# An antibody Fv against a bacterial plasmid stabilization protein

Target sequence: MYKLDISKKAFDFIKNLQAKQFKQVQIAILELLKNPTPHDSKALVNYPNLFRKDIGEYRVVYRYDTEVVYIMLVDKRNDDEIYKQLKRLS

Starting Fv: VH: EVQLVQSGGGLVQPGRSLRLSCTASGFTLSDYGMSWVRQAPGKGLEWVGFIQIKAYSYTTEYAASVKGRFTISRDDSKSIAYLQMNSLKTEDTAVYYCTRIDLLSAYWGQGTLVTVSS VL: DVVMTQSPLSLPVTPGEPASISCRSSQSLDNDYEPAKLDWYLQKPGQSPQLLIYLVSNRASGVPDRFSGSGSGTDFTLKISRVEAEDVGVYYCMQGLQGGRLTFGPGTKVDIK

Here is the predicted structure of the unmutated complex.
């Protein structure tokens, strides 16, 4: 099982969710610690070693190494918003 | 070493049922979704269906050709995935593979022949 | 539903010569942010399929660098720079969609002439 590193931005987004959505996103993150490359994740163009996983209305952007899954961003699913945030971070 | 060892199969008459088993070792089955893929003699690969992990309520998907007749299930405590095939037809004759297909990797069982013939 | 096609369906080759296999989808498999989940499998005679290339262009572990994949949108290609006798078998492209659904191409049989 991988260790978790969660960014301040991702943590702040998650903690402001209502209880049902918080649980849903939390479960998805915990499952990534067991398997960081599930069939329904996607790799990201132009960001080597970055992946995204959708859960319900939310999108999780993450990377991982041999020991740690790094949760970088969590936001609502829409066409471009989380990618705009990712561009500002790099 | 990741291994998927299959069992079951054989010759059955049309309209009968058969259950295939797929035993996983070298990884924790409960962490992974599983697929079944079949190959009719001399033909290509055809996806049969998929089952999710417990965290996502074991939801399933099926190809139209088998939906309503086939059921995929799993027993994570035994590290076994199952394919229950009901109302078998001659066109279901194939080698059946269980697979673990992830984003970056894939593992296949050795295949199990199912022959549906009068 | 996505339909996958392959060309050619049969490819006789001379060892040491290059080979190229085309895979085409009925709809685009990628976008500006995410590459296609487009994989290539090789099924050698009498064996289970084995992963050769994942996500269009990445070689699976242990796959020789004479194999390369490329493409985007609806058009994808597998190339073998110098065919060896051990490369005989049927090559399948495969696309994956969310929900666990997979679609395989019809296969390209590579054989020594």
């Amino acid at each position: 099982m991988y260790k978790l590193d969660i960014s301040k931005k991702a943590f702040d987004f998650i903690k402001n969710l209502q209880a049902k959505q918080f649980k849903q996103v939390q479960i998805a993150i915990l499952e990534l610690l067991k398997n960081p490359t599930p069939h329904d994740s996607k790799a990201l163009v132009n960001y080597p070693n970055l992946f995204r996983k959708d859960i319900g209305e939310y999108r999780v952007v993450y990377r991982y190494d041999t020991e740690v899954v790094y949760i970088m961003l969590v936001d609502k699913r829409n066409d471009d918003e989380i990618y705009k945030q990712l561009k500002r971070l790099s | 070493e990741v291994q998927l060892v299959q069992s079951g199969g054989g010759l059955v008459q049309p309209g009968r049922s058969l259950r295939l088993s797929c035993t996983a070792s070298g990884f924790t089955l409960s962490d992974y979704g599983m697929s079944w893929v079949r190959q009719a003699p001399g033909k290509g690969l055809e996806w049969v269906g998929f089952i999710q992990i417990k965290a996502y309520s074991y939801t399933t998907e099926y190809a139209a050709s088998v939906k309503g007749r086939f059921t995929i299930s799993r027993d994570d405590s035994k590290s076994i995935a199952y394919l229950q095939m009901n109302s078998l037809k001659t066109e279901d004759t194939a080698v059946y593979y269980c697979t673990r297909i992830d984003l970056l990797s894939a593992y296949w069982g050795q295949g199990t022949l199912v022959t549906v013939s009068s | 539903d996505v339909v996958m096609t392959q060309s050619p369906l049969s490819l006789p080759v001379t060892p040491g010569e290059p080979a190229s296999i085309s895979c085409r989808s009925s709809q685009s498999l990628d976008n500006d942010y995410e590459p296609a989940k487009l994989d290539w499998y090789l099924q050698k005679p009498g064996q289970s399929p084995q992963l050769l290339i994942y996500l269009v262009s990445n070689r699976a572990s242990g796959v020789p660098d004479r194999f390369s994949g490329s493409g985007s949108g609806t058009d994808f290609t597998l190339k073998i720079s110098r065919v060896e006798a051990e490369d005989v078998g049927v090559y399948y492209c495969m696309q994956g969609l969310q929900g666990g659904r997979l679609t395989f191409g019809p296969g390209t049989k590579v054989d020594i002439k």

The site on the target, a bacterial plasmid stabilization system protein, centres on the loop running from Asn35 to Val45. Around it lie helical residues such as Glu31, Lys34 and Tyr83, and strand residues such as Phe51, Arg52 and Arg59. The heavy chain meets mainly the early part of the loop, and CDR-L1 its later part.

All structures here are modelled, so every effect on binding is a prediction rather than a measurement. Numbering is sequential along each chain. Each design is compared with the parent sequence, meaning the best design so far.

## The edges of the interface

Heavy-chain Asp31Asn/light-chain Asn31Lys is predicted to make the Fv bind the target worse. The new heavy-chain asparagine still rests against target Lys34, but without a complementary charge, while light-chain position 31 makes no lasting contact in either form. Hydrogen bonds from light-chain Tyr33 to target Asp80 and from light-chain Glu34 to target Tyr83 disappear. The effects of the two substitutions cannot be separated.

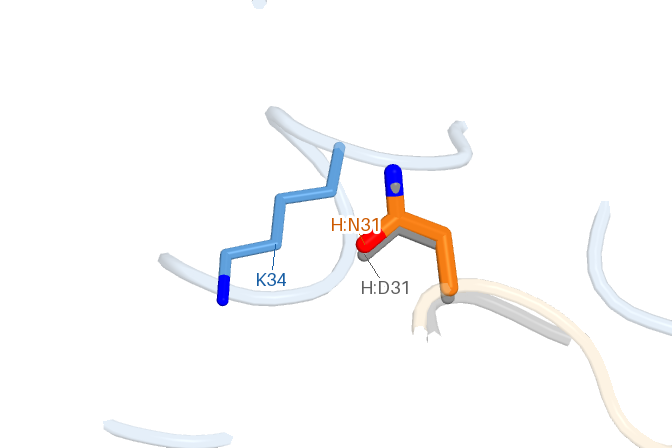
Heavy-chain Asp31Asn beside target Lys34, with the old side chain in gray, the new one in orange and the target in blue. Only one of the repeated predictions is pictured each time, with dashes for its possible hydrogen bonds; the description keeps to bonds found in a majority of the models.

For light-chain Gln98Asn, the predicted call is far worse. This CDR-L3 glutamine has no persistent contact with the target, yet shortening it leaves the complex without a reliable modelled arrangement. The contacts do not explain why.

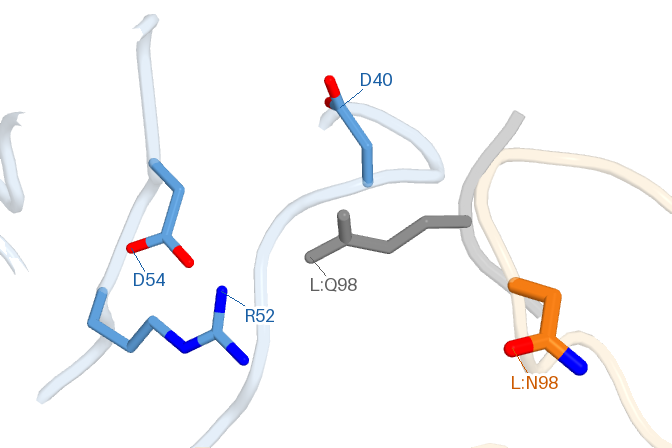
Light-chain Gln98Asn, overlaid on the parent pose, with target Asp40, Arg52 and Asp54.

The computed verdict on light-chain Asp32Trp is that binding worsens greatly. The CDR-L1 aspartate only grazes target Val45, and the tryptophan variant cannot be placed with confidence. A bulky ring, or the loss of the charge, may disturb a loop whose next residues all engage the target.

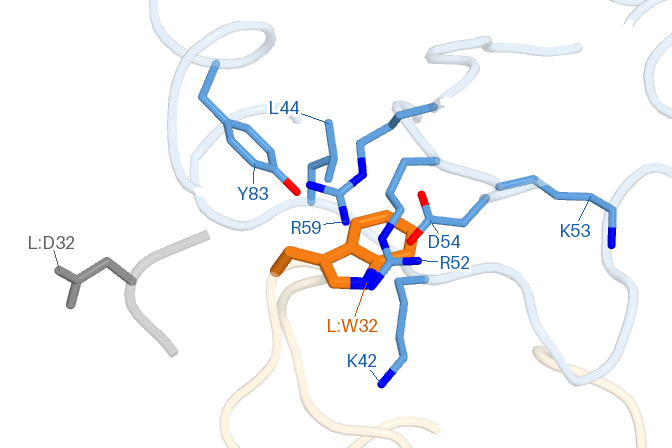
Light-chain Asp32Trp, overlaid on the parent pose, with target residues including Lys42, Leu44, Arg52 and Arg59.

## Around target His39 and Thr37

Heavy-chain Gln52Arg is expected to make the Fv bind far worse. The CDR-H2 glutamine lightly touches target His39 and Asp40. Although arginine could in principle pair with that aspartate, no dependable pose emerges, perhaps because the longer, charged side chain does not fit.

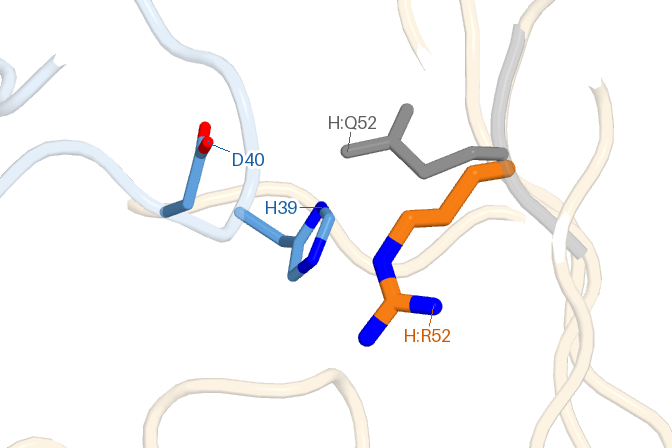
Heavy-chain Gln52Arg with target His39 and Asp40.

For heavy-chain Phe50Asn/Ile101His, the prediction is also far worse. Phe50 lies against target His39, which Ile101 of CDR-H3 brushes, and the variant's orientation is uncertain. Making both neighbours polar plausibly removes a hydrophobic seat for the histidine, though either substitution could be responsible.

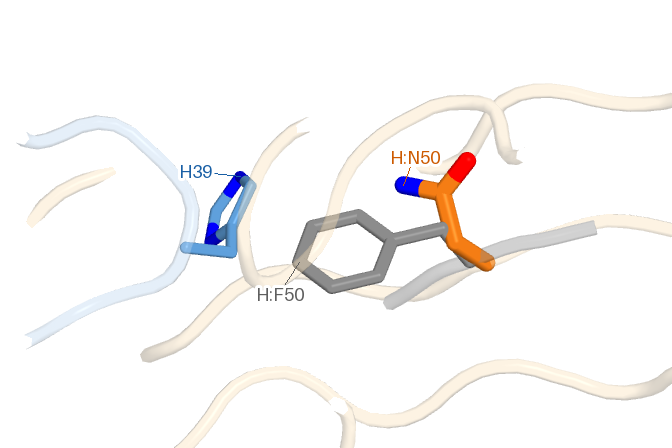
Heavy-chain Phe50Asn, overlaid on the parent pose, with target His39.

The modelled verdict on heavy-chain Leu103Val/light-chain Gly99Ser is a large loss of binding. Leu103, in CDR-H3, shares a backbone hydrogen bond with target Thr37 and packs against Thr37, Ser41, Lys42 and Phe51. Gly99, in CDR-L3, just reaches target His39. The variant has no trustworthy pose. Valine branches close to the backbone and serine adds a side chain where there was none, so either might strain the fit.

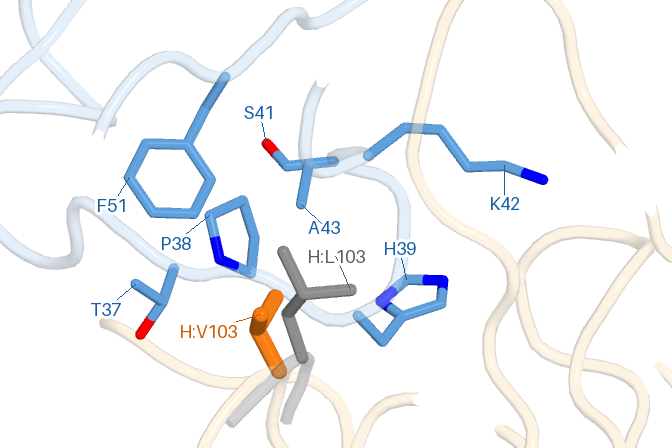
Heavy-chain Leu103Val, overlaid on the parent pose, with target residues including Thr37, Ser41, Lys42 and Phe51.

Heavy-chain Leu104Glu/light-chain Leu55Tyr is predicted to weaken binding sharply. Leu104 covers target Thr37 and Phe51, while Leu55 of CDR-L2 skims target Ala43. The variant finds no convincing placement. A carboxylate is a poor partner for a phenyl ring, but crowding by the tyrosine is also possible.

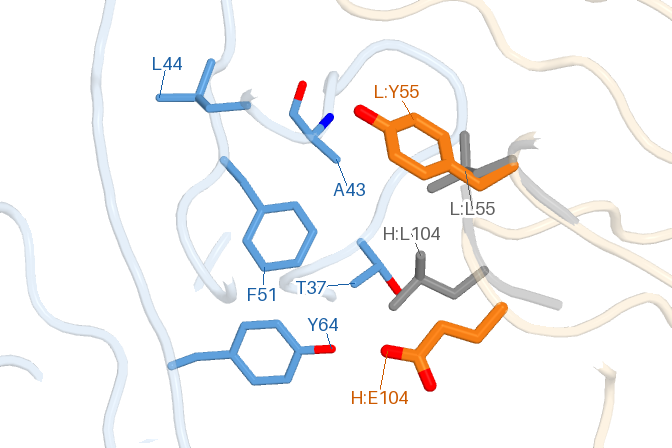
Heavy-chain Leu104Glu/light-chain Leu55Tyr, overlaid on the parent pose, with target Thr37, Ala43, Leu44, Phe51 and Tyr64.

For heavy-chain Phe50Tyr, the computed call is far worse. The ring that meets target His39 gains only a hydroxyl, yet the pose becomes unreliable. Together with the asparagine variant, this suggests that the position has little tolerance for polar groups.

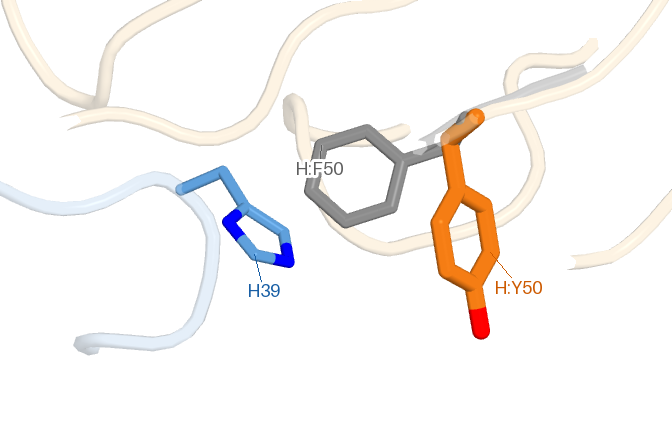
Heavy-chain Phe50Tyr, overlaid on the parent pose, with target His39.

## CDR-H3 and CDR-L1 along the target loop

The predicted verdict on heavy-chain Leu103Gly/light-chain Pro35Ile is improved binding, and this design becomes the parent sequence. Glycine gives up the leucine's packing, but keeps the backbone hydrogen bond to target Thr37 and adds one to Pro38.

Light-chain Ile35 retains the proline's contacts with target Ala43 and Leu44, extends to Val45, and forms a backbone hydrogen bond with Ala43. Proline has no amide hydrogen to donate, which may explain why that bond appears only now. Nearby, light-chain Glu34 gains packing against target Tyr83, and light-chain Tyr33 loses its hydrogen bond to target Asp80. This design alone cannot assign the gain to either substitution.

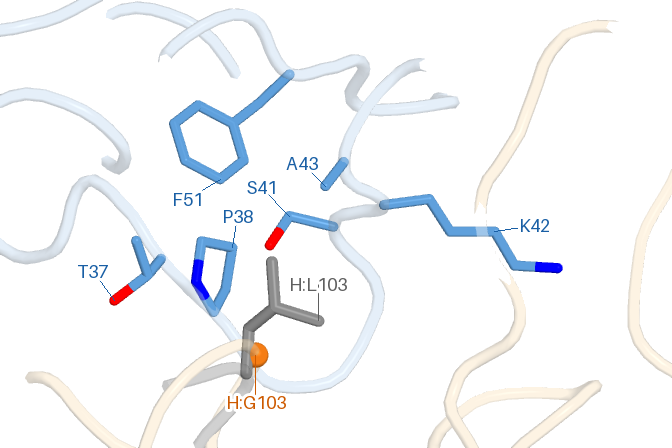
Heavy-chain Leu103Gly with target residues including Thr37, Pro38, Lys42 and Phe51.

Light-chain Tyr33Phe/Ile35Lys is expected to make the Fv bind much worse. In the parent, Tyr33 bonds backbone to backbone with target Val45 and lies against Asp80 and Tyr83, while Ile35 covers Ala43, Leu44 and Val45. The variant's position is unresolved. Lysine seems ill suited to that hydrophobic stretch, although the missing tyrosine hydroxyl may also matter.

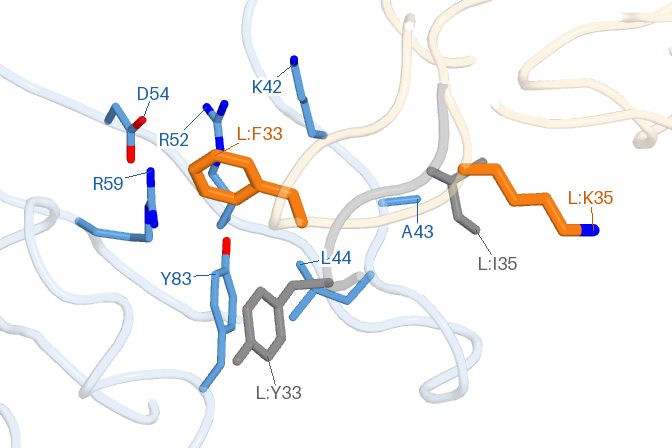
Light-chain Tyr33Phe/Ile35Lys, overlaid on the parent pose, with target residues including Ala43, Leu44, Arg52 and Tyr83.

## CDR-H2 beside target Ile55

For heavy-chain Tyr56Asn, the modelled call is far worse. The parent's tyrosine leans on target Ile55, whereas the smaller asparagine holds no steady contact. Heavy-chain Gly103 also loses its bond to target Pro38, and heavy-chain Asp31 comes close to the like-charged target Glu31. The ring may therefore help to position the heavy chain.

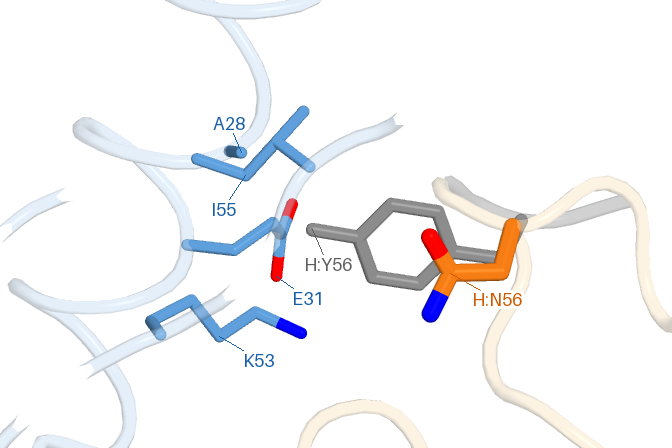
Heavy-chain Tyr56Asn with target Ala28, Glu31, Lys53 and Ile55.

## CDR-L1 beside target Val45

The computed verdict on light-chain Tyr33Gly is greatly worsened binding. Glycine could still offer a backbone bond to target Val45, but has no ring to lay against Asp80 and Tyr83, and no credible pose is found. Lost packing and a more flexible loop are both plausible causes.

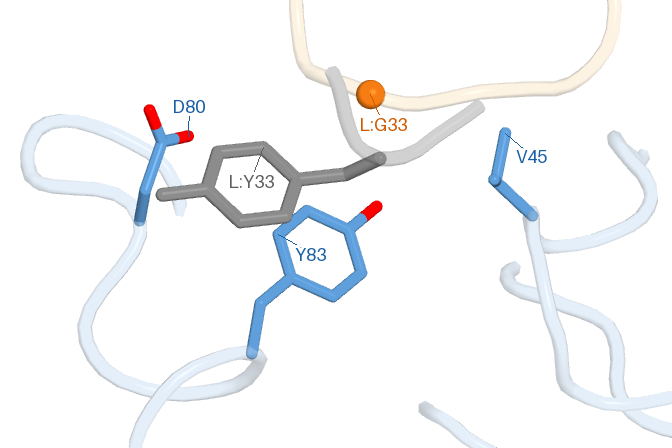
Light-chain Tyr33Gly, overlaid on the parent pose, with target Val45, Asp80 and Tyr83.

Light-chain Ile35Val is predicted to leave binding about the same, and the parent keeps its isoleucine. Valine preserves the backbone bond to target Ala43 and the packing on Ala43 and Val45, but no longer reaches Leu44. That contact thus appears dispensable.

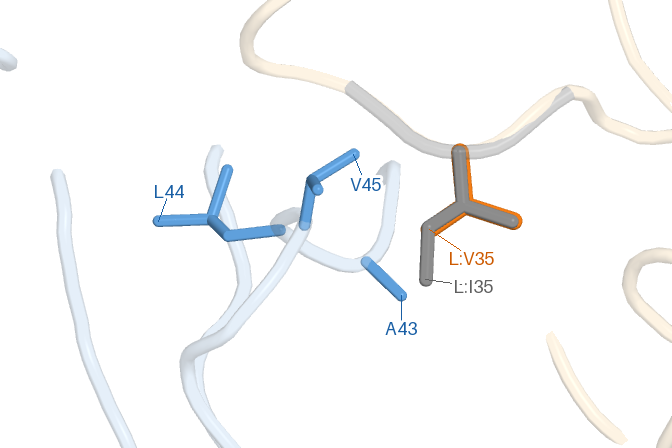
Light-chain Ile35Val with target Ala43, Leu44 and Val45.

## CDR-H3 beside target Phe51

For heavy-chain Leu104Phe, the predicted call is far worse. Phenylalanine keeps the contacts with target Thr37 and Phe51 and adds Tyr64, while a backbone hydrogen bond between heavy-chain Asp31 and target Asn35 is lost. These changes do not readily explain so large a decline, though the bigger ring may fit less comfortably.

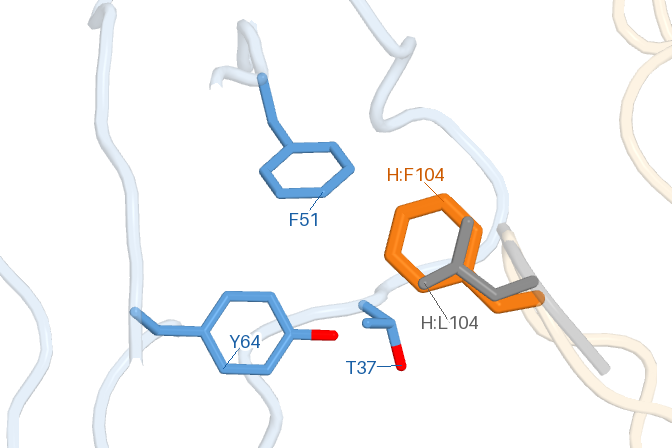
Heavy-chain Leu104Phe with target Thr37, Phe51 and Tyr64.

The modelled verdict on heavy-chain Gly103Leu is improved binding, and the substitution is retained. Leucine keeps the backbone bond to target Thr37 and recovers its packing on Thr37, Ser41, Lys42 and Phe51. This apparently outweighs losing the bond to target Pro38 and the one between heavy-chain Asp31 and target Asn35.

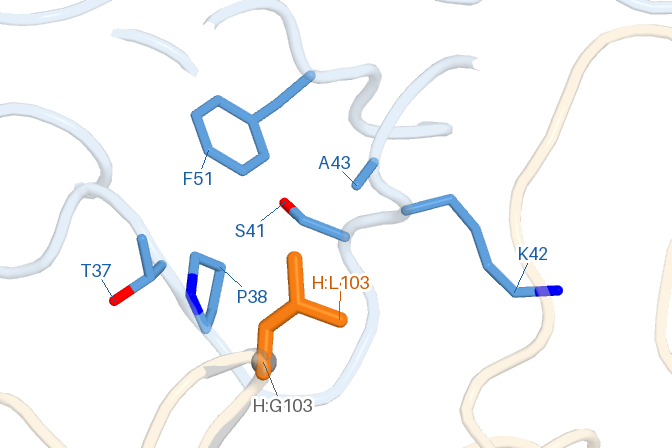
Heavy-chain Gly103Leu with target residues including Thr37, Ser41, Lys42 and Phe51.

## The resulting interface

This last design is the best overall, with a confidently modelled interface and far better predicted binding than the starting Fv. With heavy-chain Leu103 restored, it differs from the start only by light-chain Pro35Ile, which therefore accounts for the gain.

Final Fv: VH: EVQLVQSGGGLVQPGRSLRLSCTASGFTLSDYGMSWVRQAPGKGLEWVGFIQIKAYSYTTEYAASVKGRFTISRDDSKSIAYLQMNSLKTEDTAVYYCTRIDLLSAYWGQGTLVTVSS VL: DVVMTQSPLSLPVTPGEPASISCRSSQSLDNDYEIAKLDWYLQKPGQSPQLLIYLVSNRASGVPDRFSGSGSGTDFTLKISRVEAEDVGVYYCMQGLQGGRLTFGPGTKVDIK

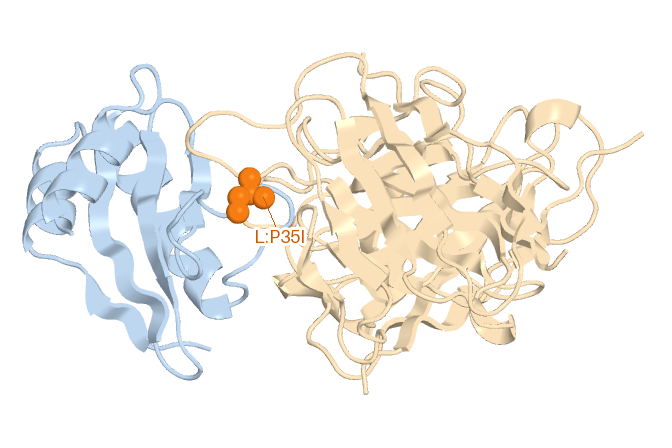
The final complex, with the target in pale blue, the Fv in pale orange and the side chain changed from the start, light-chain Ile35, as orange spheres.

The predictions favor a binder that pairs its backbone with the target loop at Thr37, Ala43 and Val45 and packs hydrophobic side chains alongside. In the light chain, position 35 is best served by isoleucine or valine rather than proline. Tyr33 supplies a ring against target Asp80 and Tyr83. Glu34, never varied, forms salt bridges with target Arg52 and Arg59 and a hydrogen bond with Tyr83. In the heavy chain, the predictions favor leucines at 103 and 104 over target Thr37 and Phe51, phenylalanine at 50 against His39, and tyrosine at 56.

They disfavor a hydroxyl at heavy-chain 50, extra bulk at heavy-chain 104 and glycine at light-chain 33. Charges against the hydrophobic patches are also suspect, although they appear only in paired substitutions. Finally, sparse contact does not make a position free to change: substitutions at light-chain Asp32, light-chain Gln98 and heavy-chain Gln52 each carry a large predicted cost.